# Mutating a nanobody against a PAS domain protein

The target is a PAS domain-containing protein from Desulfovibrionaceae: MEQTLVTPQILDAFHLMWDLHPGPVMLVRANREIVAVNTTGKELGIPAGAKCFSLAGRESVCKHCQANAALSEGKARRAGSYAESLGGFVDGYWTPLAGVPGLYLHYGNNISEYVRPELLVPTAD

The starting nanobody, numbered sequentially along its chain: EVQLVESGGGLVQPGGSLTLSCAASGSITRSTIMAWYRQAPGKKRELVAGILGGGGANYMDSVKGRFTISRDNAKNSVYLQMNSLRAEDTAVYYCAAIEFGGDWFGPLKKYWGQGTLVTVSS

In silico complex, binder last:
């Protein structure tokens, strides 16, 4: 329906701040469309224009996604989880853009070296 | 198990066009990202374009408007139409199949073709 206008200024700021970040970072709409991906994410093959859940072969929003809560509250949501692709534990974020409704950053930091070994295994999900 | 075979590379003059093809064998699904990467001598391999089975496509900035990726799911094939070629497009072009598991922090599986050389030279 209505979608937030993603201006060139927003895109430039995203790349200025995140292109050197070592992990994948996505700029995402409330409807889960990926509107921009940092350099690391592009190198991993993450396509802009796709819905984020399509990367996992899904047709709908992931069960544990916190984007709606983050957007409605206007503040970041944080959740840790095991990432099978890394064999490790990731501290994930959904961070709304201040003053830009309907847009959020989704990224995570690999913190495997700092977590208890029990967290370095797949969770039943 | 996925095997990828590229074709269509060659020598072309600046401003020319080429179509690269990649035939995949094995299990490819609509959630598999099919992609083209390239590697110029002395440089790291870089993503050129990627596409999902539903047709969502992404391009590196320097090729946007000149290159078009397309995919034929029935033939398990992906294509790269390269127009308005420039000397800096000279590279070995690699087809890739990329599967993200239940997360998006990295690919669970990545398969590569052997590469096809594109040379843009006057």
């Amino acid at each position: 329906m209505e979608q937030t206008l993603v201006t060139p200024q927003i895109l430039d700021a995203f790349h200025l701040m995140w292109d050197l970040h070592p992990g994948p970072v996505m700029l995402v709409r409330a409807n889960r469309e990926i509107v921009a991906v940092n350099t690391t994410g592009k190198e991993l093959g993450i396509p802009a224009g796709a819905k984020c859940f399509s990367l996992a072969g899904r047709e709908s929003v992931c069960k544990h996604c916190q984007a709606n809560a983050a957007l409605s509250e206007g503040k970041a949501r944080r959740a840790g989880s095991y990432a099978e692709s890394l064999g490790g534990f990731v501290d994930g974020y959904w961070t709304p853009l201040a003053g830009v409704p309907g847009l959020y950053l989704h990224y995570g930091n690999n913190i495997s070296e700092y977590v208890r070994p029990e967290l370095l295994v797949p969770t039943a999900d | 198990e996925v095997q990828l075979v590229e074709s269509g590379g060659g020598l072309v003059q600046p401003g020319g066009s080429l179509t690269l093809s990649c035939a995949a064998s094995g299990s490819i699904t609509r959630s598999t990202i099919m992609a083209w990467y390239r590697q110029a001598p002395g440089k790291k391999r870089e993503l050129v374009a990627g596409i999902l089975g539903g047709g969502g496509a992404n391009y590196m900035d320097s090729v946007k408007g000149r290159f078009t990726i397309s995919r034929d799911n029935a033939k398990n094939s992906v294509y790269l139409q390269m127009n308005s070629l420039r000397a800096e497009d000279t590279a070995v072009y690699y087809c890739a199949a990329i599967e993200f598991g239940g997360d998006w922090f990295g690919p669970l599986k990545k398969y590569w073709g052997q590469g096809t050389l594109v040379t843009v030279s006057s």

Every structure and binding outcome here is a computed prediction, not a measurement.

## The binder's CDR1 and CDR3 loops

Is G102V/K110F, in CDR3, better, worse or tied with the start in predicted binding?

Result: Worse. Both positions become more hydrophobic, but neither design docks reliably enough for contacts to explain the drop.

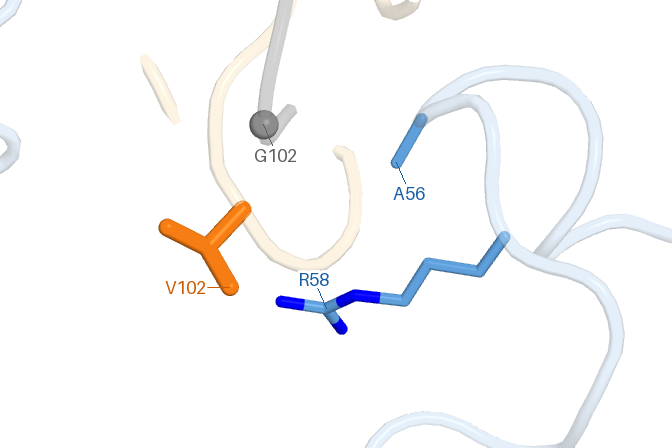
G102V is shown by target A56 and R58, with the old side chain gray, the new one orange and target residues blue. Throughout, dashed lines are the polar contacts of just the one model drawn; the description keeps to bonds found in a majority of the models.

Consider S31I/D103G, in CDR1 and CDR3. Does it raise, lower or preserve predicted binding?

Result: It lowers it. The binder gives up a hydroxyl and a negative charge, and its placement remains uncertain.

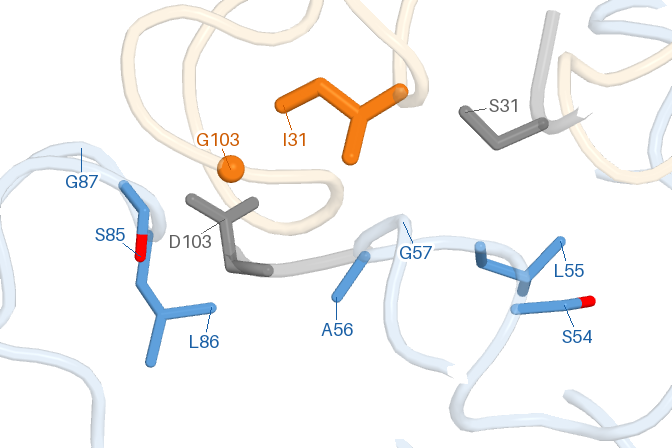
S31I/D103G is shown with target S54 to G57 and S85 to G87.

Does predicted binding drop with S31F/F100I?

Result: Yes, it drops. CDR1 gains an aromatic ring and CDR3 loses one, again with no dependable pose to interpret. The start remains the best design so far.

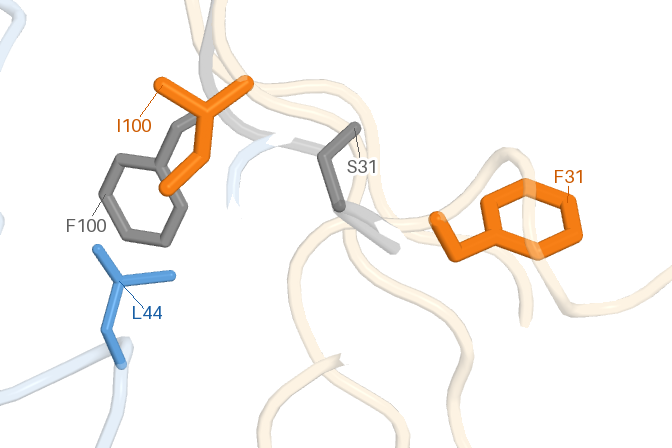
S31F/F100I appears with target L44, the old binder overlaid on the new pose.

## CDR2 and its neighboring loops

How does A57T/N58T, in CDR2, compare in predicted binding: better, worse or a tie?

Result: Far better, and it becomes the best design so far. The binder now has a well-defined pose. Its T58 rests against target G45 and hydrogen-bonds to the backbone of G45 and I46, while T57 only grazes target P47. Threonine favors extended strands and may steady this edge of CDR2, though neither mutation is tested alone.

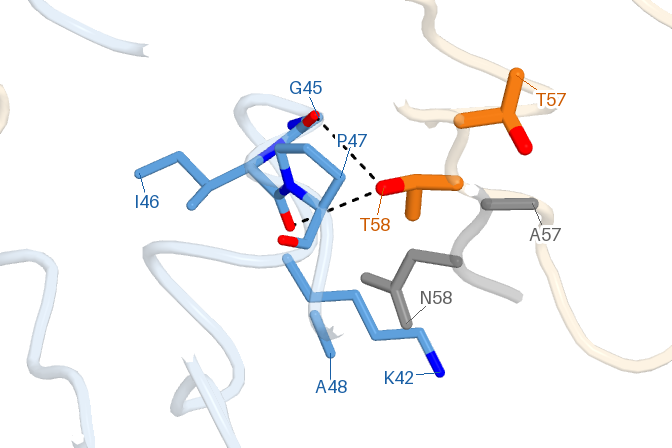
A57T/N58T is shown with target K42 and G45 to A48.

Does R30K/L52Y raise, lower or preserve modelled binding?

Result: It lowers it sharply. In CDR1, R30 forms a salt bridge with target E59, whereas K30 finds no lasting partner. In CDR2, L52 lies against target S54 and L55, but the bulkier tyrosine meets P47 and A50 instead. Binder I33 and L47 also lose contacts around target G45, suggesting a wider disturbance.

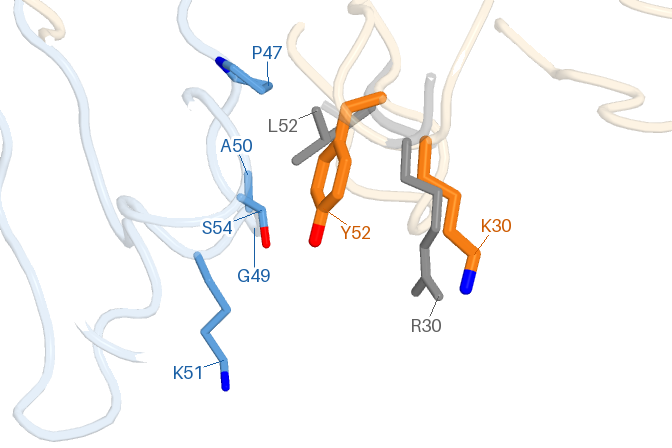
R30K/L52Y appears with target P47, A50 and S54, the old binder overlaid on the new pose.

Does expected binding fall with S31N/E99R?

Result: Yes, steeply. Beforehand, binder S31 touches target A56 and binder E99 brushes target L86. The variant cannot be placed reliably, so the charge reversal in CDR3 is only one possible cause.

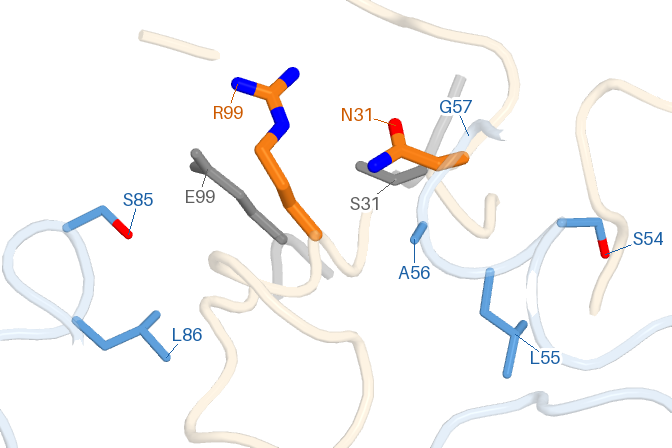
S31N/E99R is shown with target S54 to G57, S85 and L86.

Is G56F/G102P predicted to bind better, worse or about the same?

Result: Better, and both mutations carry forward. Where G56 in CDR2 hardly reaches target P47, phenylalanine covers P47, G49 and A50, plausibly burying more nonpolar surface. P102, like the glycine it replaces, just skims target A56, but may stiffen CDR3. Binder Y59 and D103 gain hydrogen bonds to target K42 and S85 respectively, although binder R30 loses its salt bridge and L52 leaves target S54.

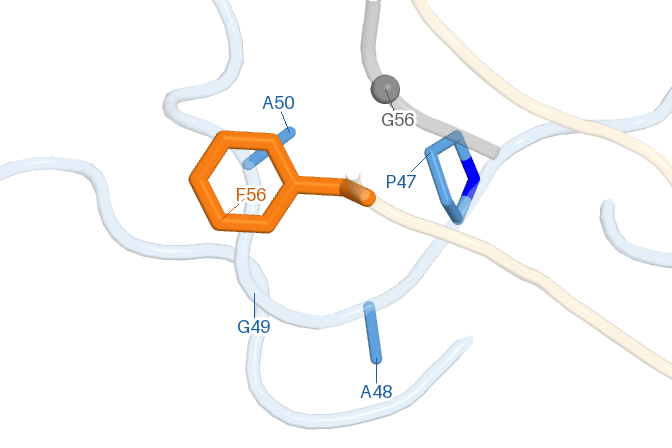
G56F is shown with target P47 to A50.

Consider T58N/D103G. Does predicted binding rise, fall or hold?

Result: It falls. Binder position 58 trades contact with target G45 for a hydrogen bond to the K42 backbone, while binder Y59 and D61 lose their bonds to that lysine. In CDR3, D103 touches target A83 and hydrogen-bonds to E84 and S85, whereas glycine merely grazes A56. Either set of losses could matter.

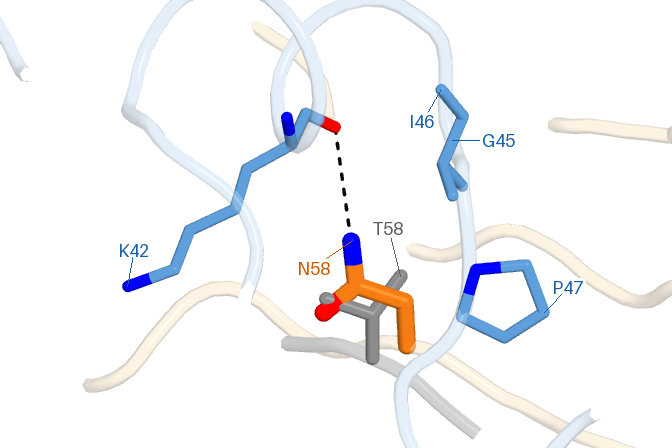
T58N is shown with target K42 and G45 to P47.

Does L52V/L108M weaken computed binding?

Result: Yes, it does. The shorter V52 keeps target P47 but no longer reaches L55, which tyrosine also misses, so leucine may be the best fit of the three. In CDR3, M108 adds target S85 to leucine's contact with E84. Elsewhere, binder Y59 loses its hydrogen bond.

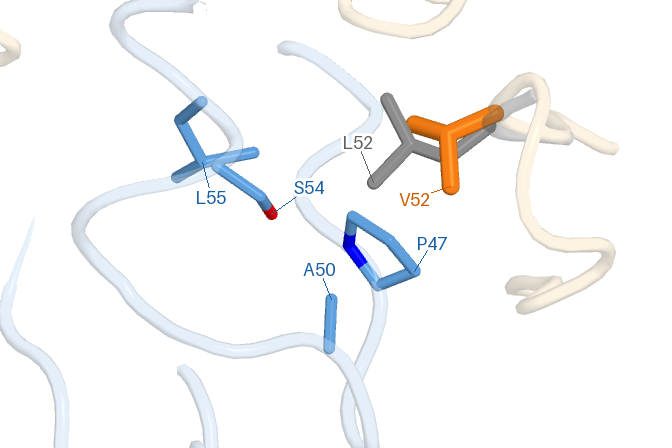
L52V is shown with target P47, A50, S54 and L55.

## CDR3 and the target's strands

Is G106T/K110R better, worse or a tie in predicted binding?

Result: A tie, so it is not kept. G106 makes a backbone hydrogen bond to target S85, while threonine only brushes target G108. Binder D103 also loses a bond to S85, suggesting these bonds are dispensable. Either basic residue at binder position 110 just skims target L44.

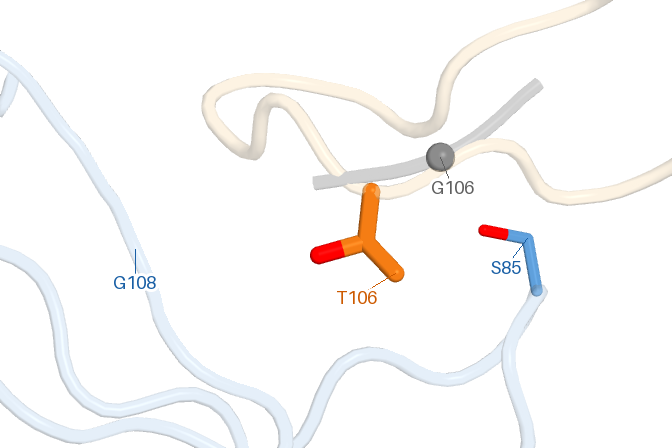
G106T is shown with target S85 and G108.

Does G53S/W104A raise, lower or preserve modelled binding?

Result: It roughly preserves it, and the best design so far stands. Binder position 53 has no stable contact either way. W104 lies against target M26 and H106, while alanine meets L55 in a shifted pose. Some contacts disappear, but new ones from binder L52, E99 and P102 may offset them and the missing ring.

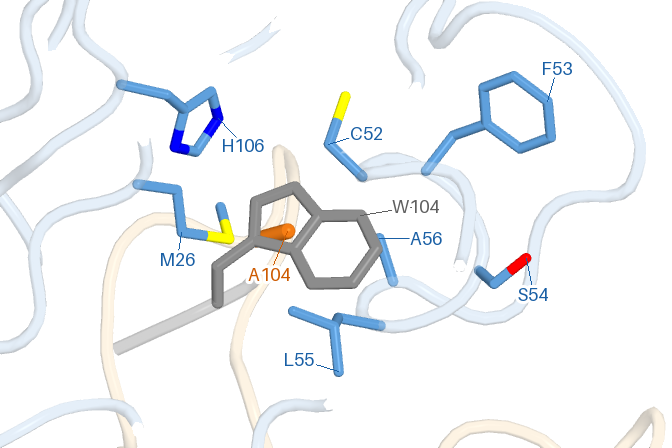
W104A is shown with target M26, L55 and H106.

Does predicted binding drop with S31I/P107L?

Result: No, it climbs, and both mutations are kept. The pose shifts: P107 sits against target L44, but leucine nestles among L86, G88, V90 and N110, a largely nonpolar patch that should suit it. I31 loses serine's faint contacts, while neighboring T32 gains a hydrogen bond to the target L55 backbone. These gains may outweigh the lost bonds to target K42, though the two mutations' shares are unknown.

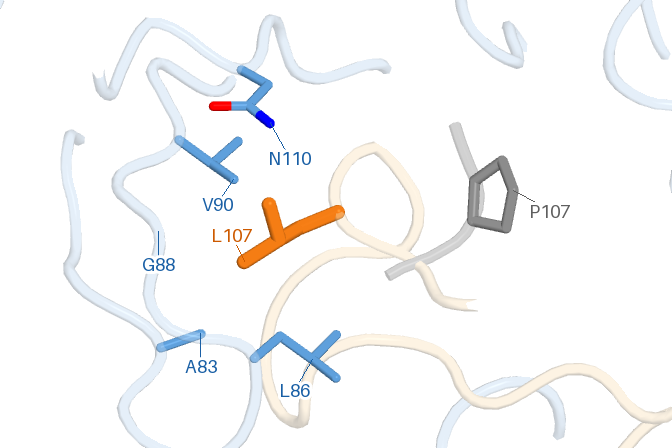
P107L appears with target L86, G88, V90 and N110, the old binder overlaid on the new pose.

How does I33R/L107I fare in expected binding: better, worse or a tie?

Result: Far worse. I33 in CDR1 contacts target I46, and L107 occupies the patch around target V90. Adding charge at the first site or moving the branch point at the second could spoil the fit, but the variant has no trustworthy pose to inspect.

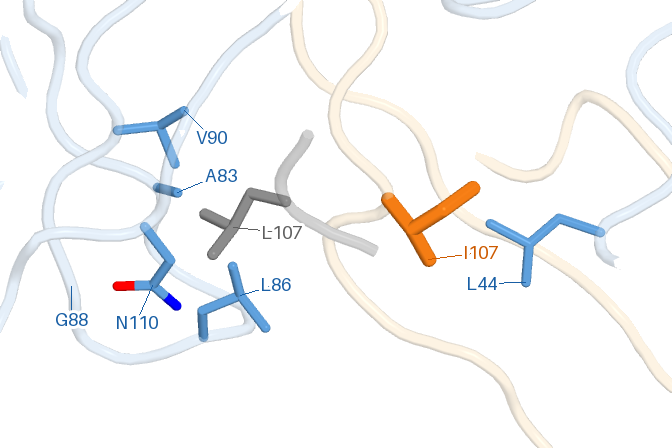
L107I is shown with target L44, L86, V90 and N110.

## Aromatic positions across the loops

Consider F56M/E99R. Does it raise, lower or preserve predicted binding?

Result: It lowers it. M56 still meets target P47, G49 and A50, and R99 still meets target L86, so their own contacts explain little. Losses elsewhere may contribute, including a salt bridge from binder D103 to target R58.

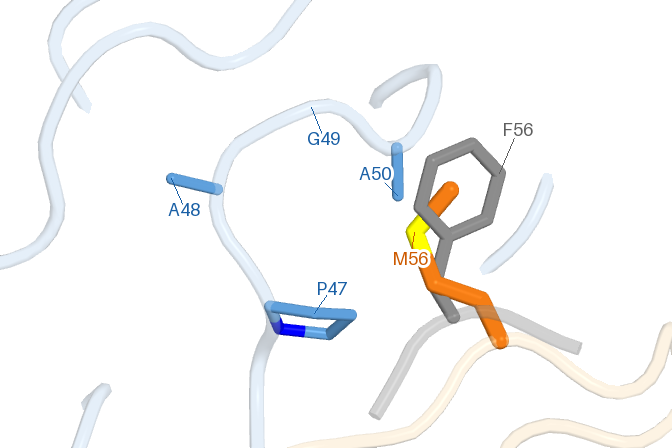
F56M is shown with target P47 to A50.

Does computed binding fall with F56V/L107Y?

Result: Yes, by a lot. Of phenylalanine's target partners, V56 retains only P47. Y107 keeps target L86 and V90 but exchanges G88 and N110 for A83 and S85, and binder W104 loses target V90. Valine may be too small for its site, tyrosine too large for its own, or both.

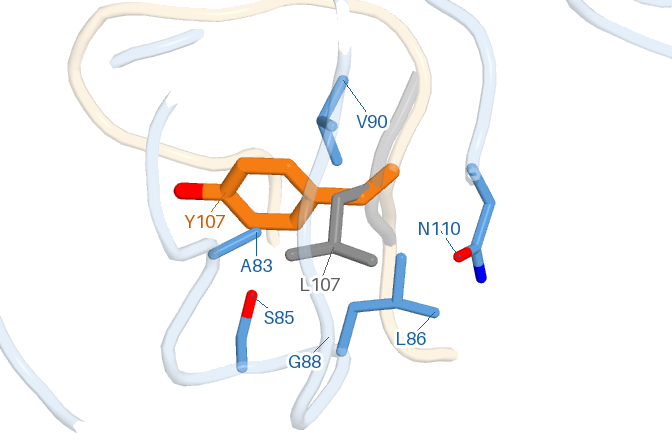
L107Y is shown with target A83, S85, L86 and V90.

Is T32Y/F100W predicted to bind better, worse or about the same?

Result: Far worse. Y32 spreads over target L55, A56 and G57 but lacks threonine's hydrogen bond. W100 keeps target I46 while trading L55 for P24 and L44. Binder F105 also loses target L55, and binder D103 its salt bridge, so the added bulk may displace useful contacts.

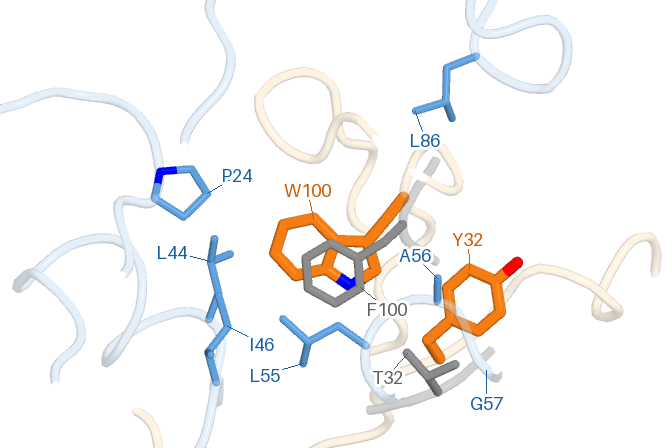
T32Y/F100W is shown with target P24, L44, I46 and L55 to G57.

Does I33R/W104R raise, lower or preserve modelled binding?

Result: It lowers it greatly. In the best design so far, W104 lies across target V90, G92, W94, H106 and G108, and I33 meets target I46. With arginines, no clear pose emerges. Burying charge is probably costly, but I33R also appears in an earlier steep drop, so the role of W104R is unresolved.

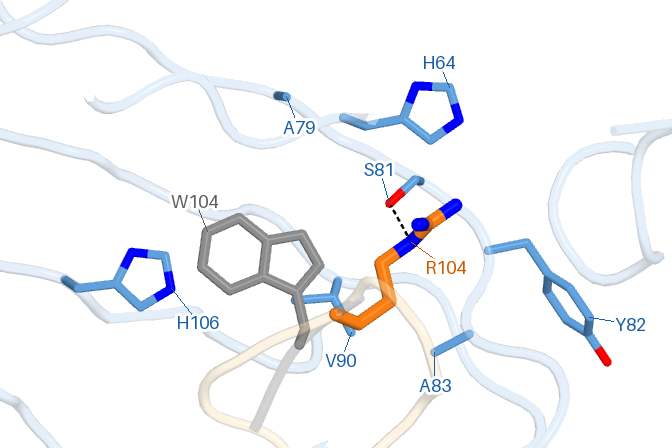
W104R is shown with target S81, V90 and H106.

## What this target wants from a binder

The best design overall carries S31I/G56F/A57T/N58T/G102P/P107L and is predicted to bind far better than the start: EVQLVESGGGLVQPGGSLTLSCAASGSITRITIMAWYRQAPGKKRELVAGILGGGFTTYMDSVKGRFTISRDNAKNSVYLQMNSLRAEDTAVYYCAAIEFGPDWFGLLKKYWGQGTLVTVSS

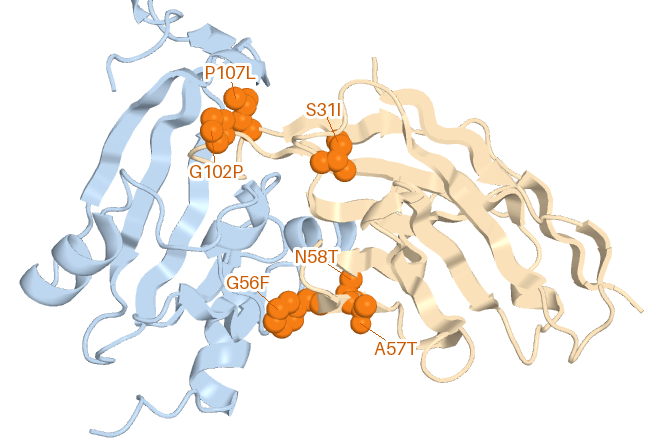
The final complex shows the target in pale blue and the binder in pale orange, with mutated side chains as orange spheres.

The predictions favor hydrophobic side chains sized to their sites. In CDR2, that means an aromatic F56 over target P47, G49 and A50, and L52 reaching target L55. Binder I33 and F100 cover target I46, while W104, F105 and L107 lie across the target's strands, although W104 is replaceable in an earlier pose.

Among polar residues, the predictions favor the binder's T57 and T58 pair, a small T32 bonded to the target L55 backbone, and an acidic D103 facing target R58.

They argue against arginine at binder positions 33 and 99, valine at 52 or 56, and bulkier rings at 32, 52, 100 or 107. Because every variant changes two residues, each preference remains an inference.